# Designing a minibinder against YtfE

The target was the iron-sulfur cluster repair protein YtfE from Alphaproteobacteria.

Target sequence: MTETRLLHRNTLPLELKTLLLDYPKSDWQGHPNFSDFSEFWLQRHTMFREIGMRLIHLSQSMLNKDIEAREYQRQLFGYSEFMLHQLHTHHMMEDTYFFPEIGKNDTKTQTAIELLESDHIEIGRLIHDYTASLQQCSTPTLTSTKADTLLSLQSVFNTALTQHLDDEEEIIVPAALHFGYIR

Starting binder sequence: MFFFKGLSEEEAQKEFNFSKNMLELINKKDGPISEFDEPLIKMVIPFLIDLAEAPGGDPKVLKEILKRLAKNGIKEAEKALKKLDKIEKKQ

Structure prediction before any mutation:
Amino acid sequence: MTETRLLHRNTLPLELKTLLLDYPKSDWQGHPNFSDFSEFWLQRHTMFREIGMRLIHLSQSMLNKDIEAREYQRQLFGYSEFMLHQLHTHHMMEDTYFFPEIGKNDTKTQTAIELLESDHIEIGRLIHDYTASLQQCSTPTLTSTKADTLLSLQSVFNTALTQHLDDEEEIIVPAALHFGYIR
Amino acid sequence: MFFFKGLSEEEAQKEFNFSKNMLELINKKDGPISEFDEPLIKMVIPFLIDLAEAPGGDPKVLKEILKRLAKNGIKEAEKALKKLDKIEKKQ
Repeated sequence: MTETRLLHRNTLPLELKTLLLDYPKSDWQGHPNFSDFSEFWLQRHTMFREIGMRLIHLSQSMLNKDIEAREYQRQLFGYSEFMLHQLHTHHMMEDTYFFPEIGKNDTKTQTAIELLESDHIEIGRLIHDYTASLQQCSTPTLTSTKADTLLSLQSVFNTALTQHLDDEEEIIVPAALHFGYIR
Repeated sequence: MFFFKGLSEEEAQKEFNFSKNMLELINKKDGPISEFDEPLIKMVIPFLIDLAEAPGGDPKVLKEILKRLAKNGIKEAEKALKKLDKIEKKQ
């Protein structure tokens, strides 16, 4: 039984990624259908990965007493609120505009997109949990327990997001190249 | 405008203001830009340019932010100011 749920899978099934064999990652940037939109979209994914790692390192620094609590809170809230809001908008644009256009080209691609859209719902739940824990870190009495709880959520979130982004890129970019999606 | 095409004016304005306010909060109005924050700022600038083209975008406010970043040595902000001027002429 192949597990497809984001928090329980290693990767989406390889039978949903057969176009990757025809369009390996080394060929993406050179392909005539690799558009400025695809590059911009991938750059946003790079940003999300970078911020996710920075947030983990920031909380580790707080627990190691390498950063003062007030500076930790300033950076934590700035990066967190930006990342979570940008992810919400990013997924909304994908689900509303990009994925429907790509998914209508064949049944296998549509099946893969439905799983990616399910991931967006689960990431939304993780964002909700993260936001609640973030609020606990906003008080003047920040404790190591509160920072450690947030670090645990940041780790779960980053693992889930990274797996989702990897699967998404390996499905969507080959499909965009194959079917000629140019925005 | 590539990515944010299709947002309503209200949605685009909210997204623009949130991104603008985050950059200002992270980089303190009068403080130097840290080496920790600089790579993120460089990645965000193109996204704000895309939002400035959307309905409800505010190129004048973005230009003020970019001028401060350019004064602090962010070359991407200098390039973005030129691109923003071209966008304003077309609008």

All structures and binding outcomes described here were computed, and none was measured.

## The N-terminal loop and the start of helix 2

Each design was compared with the template, the best binder so far, which at first was the starting sequence. With K5P and F36L included, the binder was predicted to underperform the template. The backbone of binder K5 had hydrogen-bonded to target R183, while binder F36, in helix 2, had packed against target R54, Q75 and Y79. The variant could not be placed reliably on the target. Proline may have distorted the loop, or leucine may have covered less surface, but the two effects could not be separated.

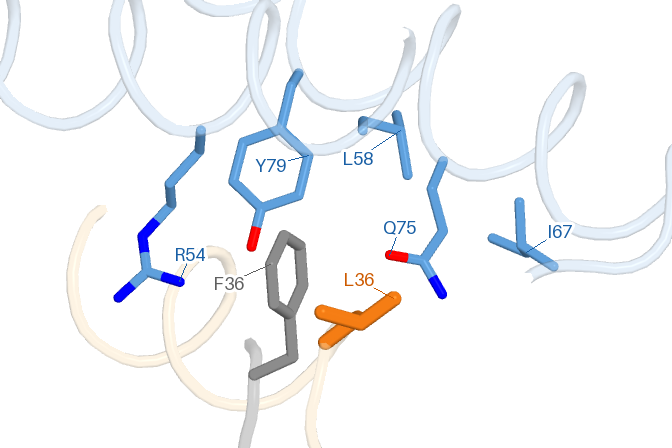
F36L near target R54, Q75 and Y79, with the old side chain in gray, the new one in orange and target residues in blue. These views use one predicted model apiece and draw its polar contacts as dashes; the text goes by what most predictions agree on, which may be fewer bonds.

When we introduced F3H, we saw far looser predicted binding. Binder F3, in the N-terminal loop, had occupied a pocket lined by target F37, F40, R44, H90 and M93. With histidine there, no dependable bound structure emerged. Its smaller, more polar ring was probably a poor partner for the pocket's nonpolar side chains.

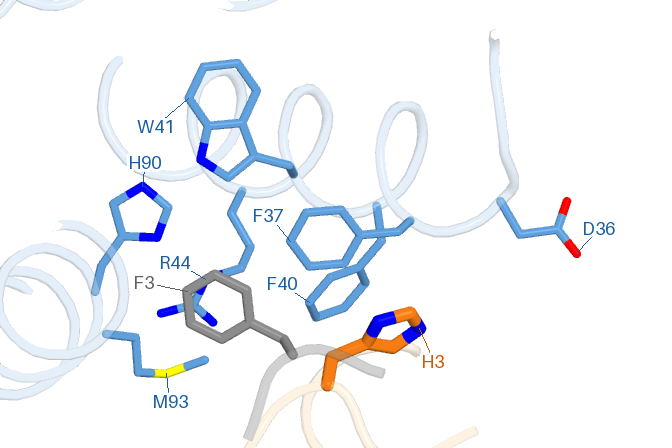
F3H among target F37, F40, R44, H90 and M93.

Following F3I, computed binding was greatly reduced, and the binder's placement was again uncertain. Isoleucine is hydrophobic, but it is branched and shorter than phenylalanine. The result suggested that the pocket called for the reach and flat face of a ring as well as nonpolar character.

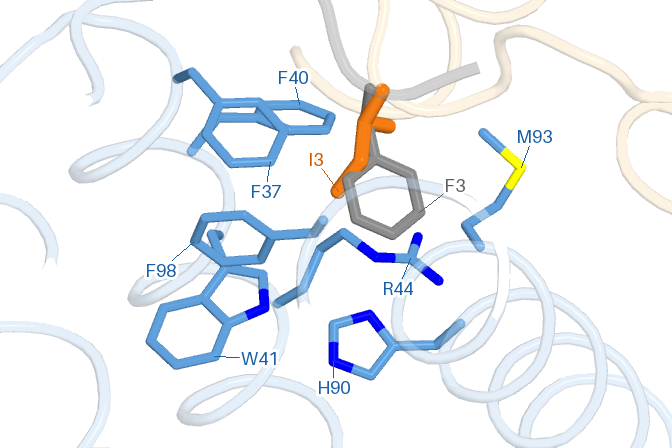
F3I with target F37, F40, W41, H90 and F98.

As long as D37F was present, the binder was expected to fall far short of the template. Binder D37, in helix 2, had accepted a hydrogen bond from target Y79. Phenylalanine cannot make that bond and takes up more room. Either change could have been responsible, since the variant had no trustworthy bound position to inspect.

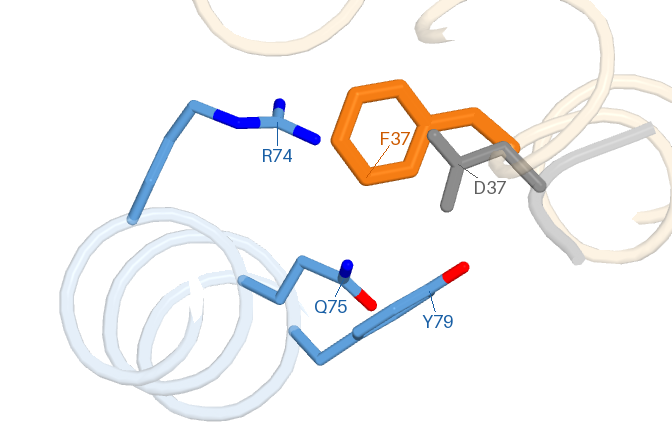
D37F, laid onto the template's pose, beside target R74, Q75 and Y79.

Introducing F3E and L7S together gave much looser modelled binding. Binder F3 and L7 had both rested on target M93, and the variant found no convincing fit. Burying a charged glutamate in the pocket would probably be costly, while serine offers little of leucine's nonpolar surface. The earlier mutations at position 3 made F3E a likely cause, although the share of L7S remained unknown.

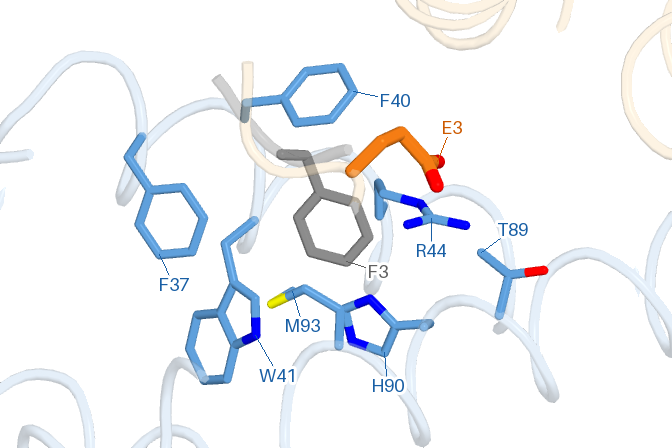
F3E with target F37, F40, R44, H90 and M93.

Following F3Y, predicted binding was enhanced. Binder Y3 still packed against target F37, F40, R44 and M93, no longer lay against H90, and now reached W41 and F98. Its backbone also hydrogen-bonded to target R183. Of the replacements tried here, only tyrosine preserved the six-membered aromatic ring, which appeared to be what the pocket preferred. F3Y was carried forward in a new template.

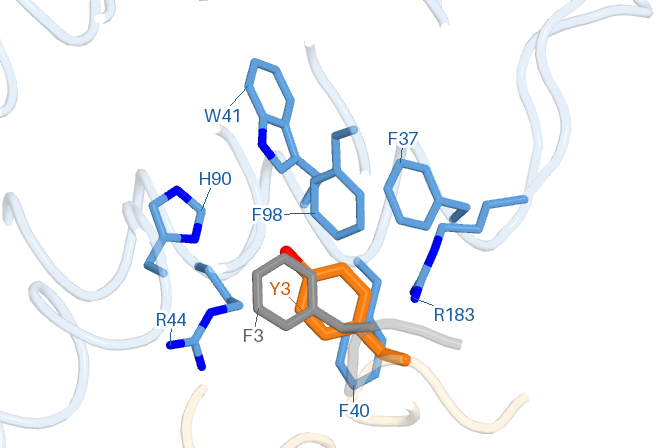
F3Y with target F37, F40, W41, R44, F98 and R183.

## The faces of helices 1 and 2

With S19D and L40M included, the binder was predicted to trail the template by a wide margin. Binder S19, in helix 1, had touched target F82 and hydrogen-bonded to target Q86, and binder L40, in helix 2, had packed against target I51 and Y79. The new complex was too uncertain to interpret. A charge beside an aromatic ring, or a more flexible chain in place of leucine, might have disturbed the fit, but neither mutation was tested alone.

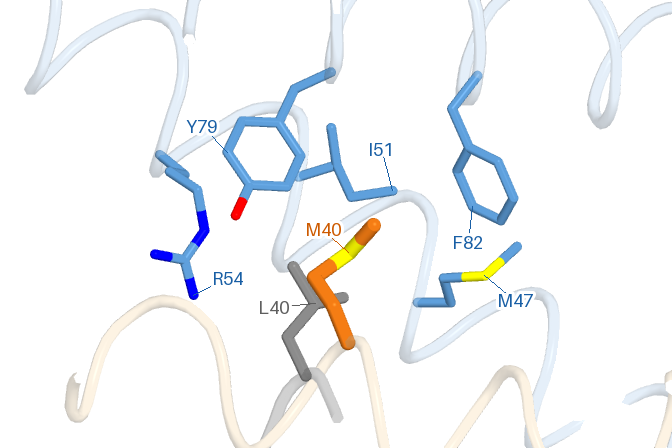
L40M with target M47, I51, R54, Y79 and F82.

When we introduced M43H, computed binding loosened. Binder M43 had lain along target T46, M47 and E50, whereas histidine contacted target F40, Q43, R44 and M47. In the loop, binder Y3 gained a hydrogen bond to target R44 but lost its packing with target W41 and F98. A rigid, polar ring seemed to follow the target helix less well than flexible methionine.

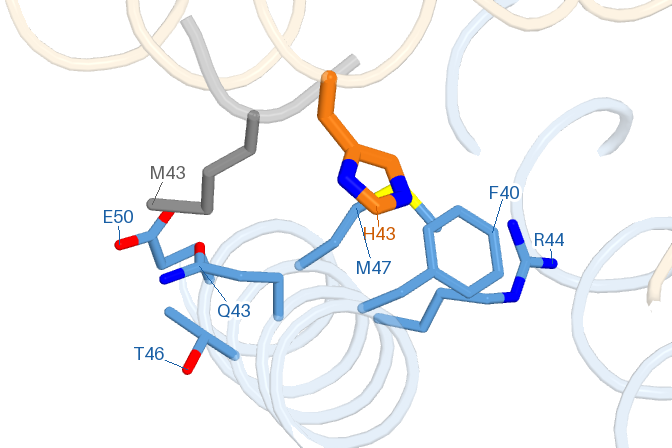
M43H with target F40, Q43, R44, T46, M47 and E50.

Following F47A, predicted binding was greatly enhanced. Binder F47, in helix 2, had pressed against target F40, Q43, R44 and M47, while alanine only grazed F40 and R44. Elsewhere, binder D37 gained a salt bridge with target R54 and binder M43 reached target Q43, although the loop gave up some packing.

The contacts lost at position 47 did not explain the gain. One plausible reading was that the bulky ring had crowded the interface, and that trimming it let helix 2 settle more favorably. A side chain can touch the target extensively and still be a burden. F47A joined F3Y in the template.

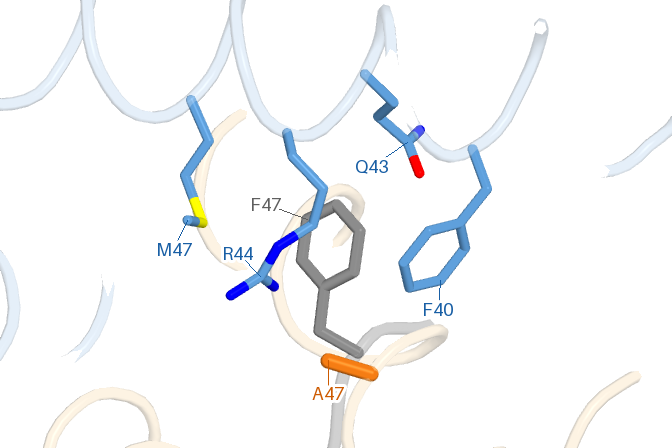
F47A opposite target F40, Q43, R44 and M47.

With D50E in place, the binder was expected to track the template closely. Neither aspartate nor glutamate at this helix 2 position made a persistent contact with the target, so lengthening the side chain while keeping its charge presumably mattered little. The mutation was not retained.

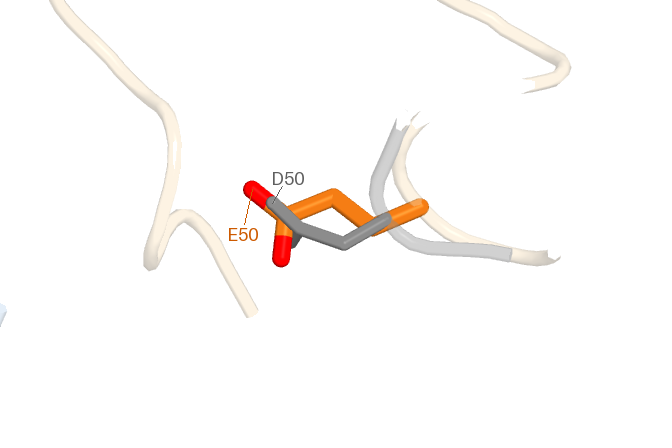
D50E, with no target residue near enough to be drawn.

When we introduced M43H again, now alongside F47A, we saw looser predicted binding. Histidine kept methionine's contacts with target Q43, T46 and M47 but lost the one with E50, and the backbone of binder F36 lost its hydrogen bond to target R54. In both backgrounds, the mutation also brought binder K29 near the like charge of target R54. The repeated result suggested that histidine's disadvantage did not depend on a bulky neighbor at binder position 47.

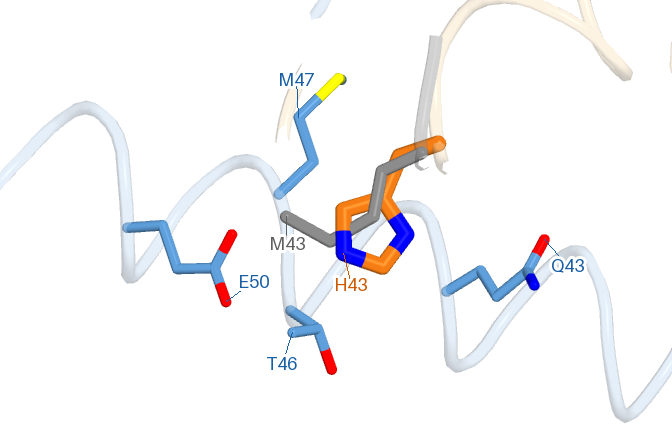
M43H with target Q43, T46, M47 and E50.

Following F36Q and P46S, modelled binding was essentially unaltered. Binder Q36 kept the backbone hydrogen bond to target R54 but lost the ring's packing against it. Binder S46 touched target F40, as proline had, and added a hydrogen bond to target Q43. A loss and a gain may have cancelled, or both may have been minor. The template stayed as it was.

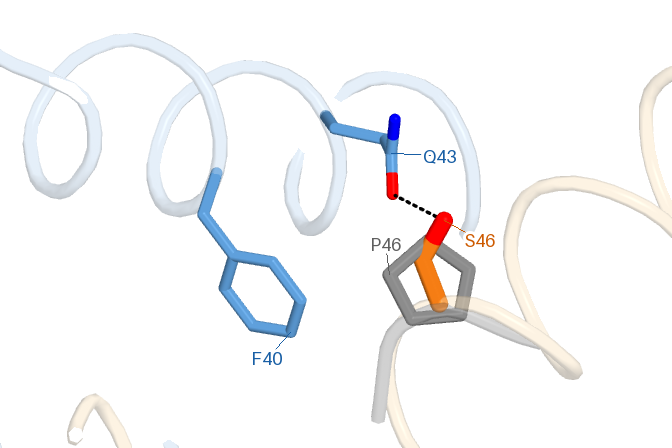
P46S beside target F40 and Q43.

As long as M22K and P39R were included, the binder was predicted to outbind the template. Binder M22, in helix 1, had packed against target Y79 and F82. Lysine, whose charged tip sits on a long hydrocarbon stem, kept the F82 contact and hydrogen-bonded to the backbone of target G78. In helix 2, binder P39 had made no lasting contact in the template, whereas arginine formed a salt bridge with target E50. Either polar interaction could have helped, so the credit belonged to the pair, and both mutations entered the template.

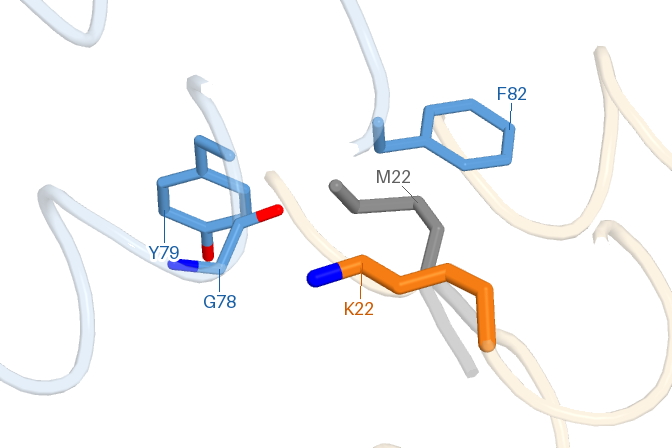
M22K with target G78, Y79 and F82.

## Helix 1 opposite target R74 to Q86

Introducing L25F loosened computed binding. Binder L25 had not consistently touched the target, and phenylalanine reached target R74 and G78. At the same time, binder K22 exchanged its hydrogen bond to target G78 for packing and a salt bridge with target E81. The ring may have displaced the lysine, or may simply have been too bulky for this site. Leucine was kept.

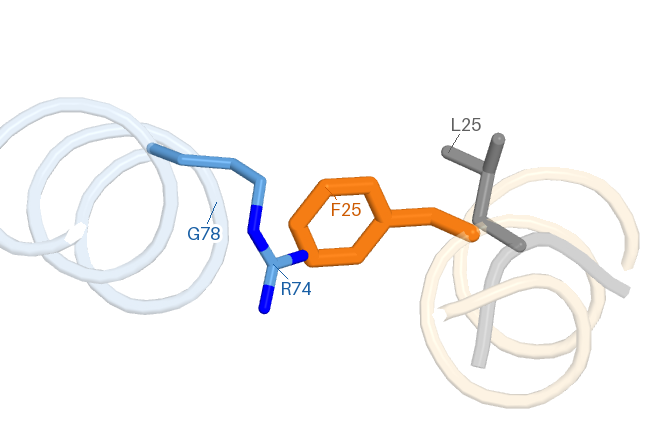
L25F beside target R74 and G78.

Following S19F and L25F together, predicted binding was reduced. Binder S19 had only brushed target F82 and Q86 in the template. F19 packed against both, and binder F25 met target R74. However, binder E15 lost its packing with target H85 and traded a hydrogen bond to target T89 for one to Q86, while binder F18 lost contact with target E81. The added bulk appeared to unsettle the existing fit of helix 1, although S19F was never tested alone. Neither mutation was retained.

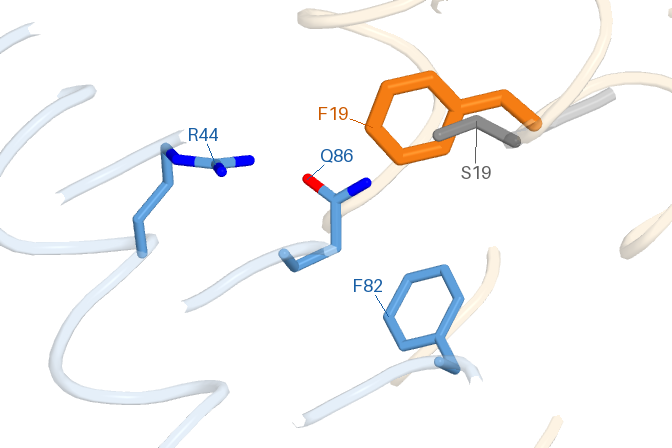
S19F with target R44, F82 and Q86.

## The whole interface

The best design overall carried F3Y, M22K, P39R and F47A. It was predicted to bind far better than the starting binder, and its interface was modelled with confidence.

Final binder sequence: MFYFKGLSEEEAQKEFNFSKNKLELINKKDGPISEFDERLIKMVIPALIDLAEAPGGDPKVLKEILKRLAKNGIKEAEKALKKLDKIEKKQ

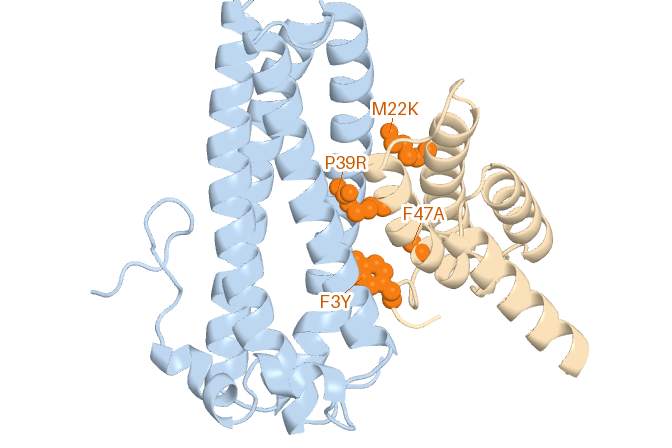
The final complex, with the target in pale blue, the binder in pale orange and the side chains that differ from the start as orange spheres.

In the binder's loop, the predictions favored a six-membered aromatic ring at position 3, with tyrosine the best of those tried. In the final complex it packed against target F37, F40, R44, H90 and F98 and hydrogen-bonded to H90, while the nearby binder backbone bonded to target Y97 and R183.

On helix 2, they favored small alanine over phenylalanine at position 47, methionine over histidine at 43, and aspartate over phenylalanine at 37, facing target Y79. Arginine at binder position 39, opposite target E50, was favored as a pair with lysine at 22, near target G78. Binder F18, F36, L40 and V44 supplied nonpolar packing against a target surface that included M47, I51, Y79 and F82, and binder E15 hydrogen-bonded to target H85 and T89, although none of these binder residues was probed on its own.

The predictions disfavored histidine, isoleucine and probably glutamate at binder position 3, as well as the pairs K5P with F36L and S19D with L40M. They also argued against filling the helical faces with large rings: phenylalanine at binder position 25 or 47 touched more of the target than the smaller alternative, yet gave weaker predicted binding.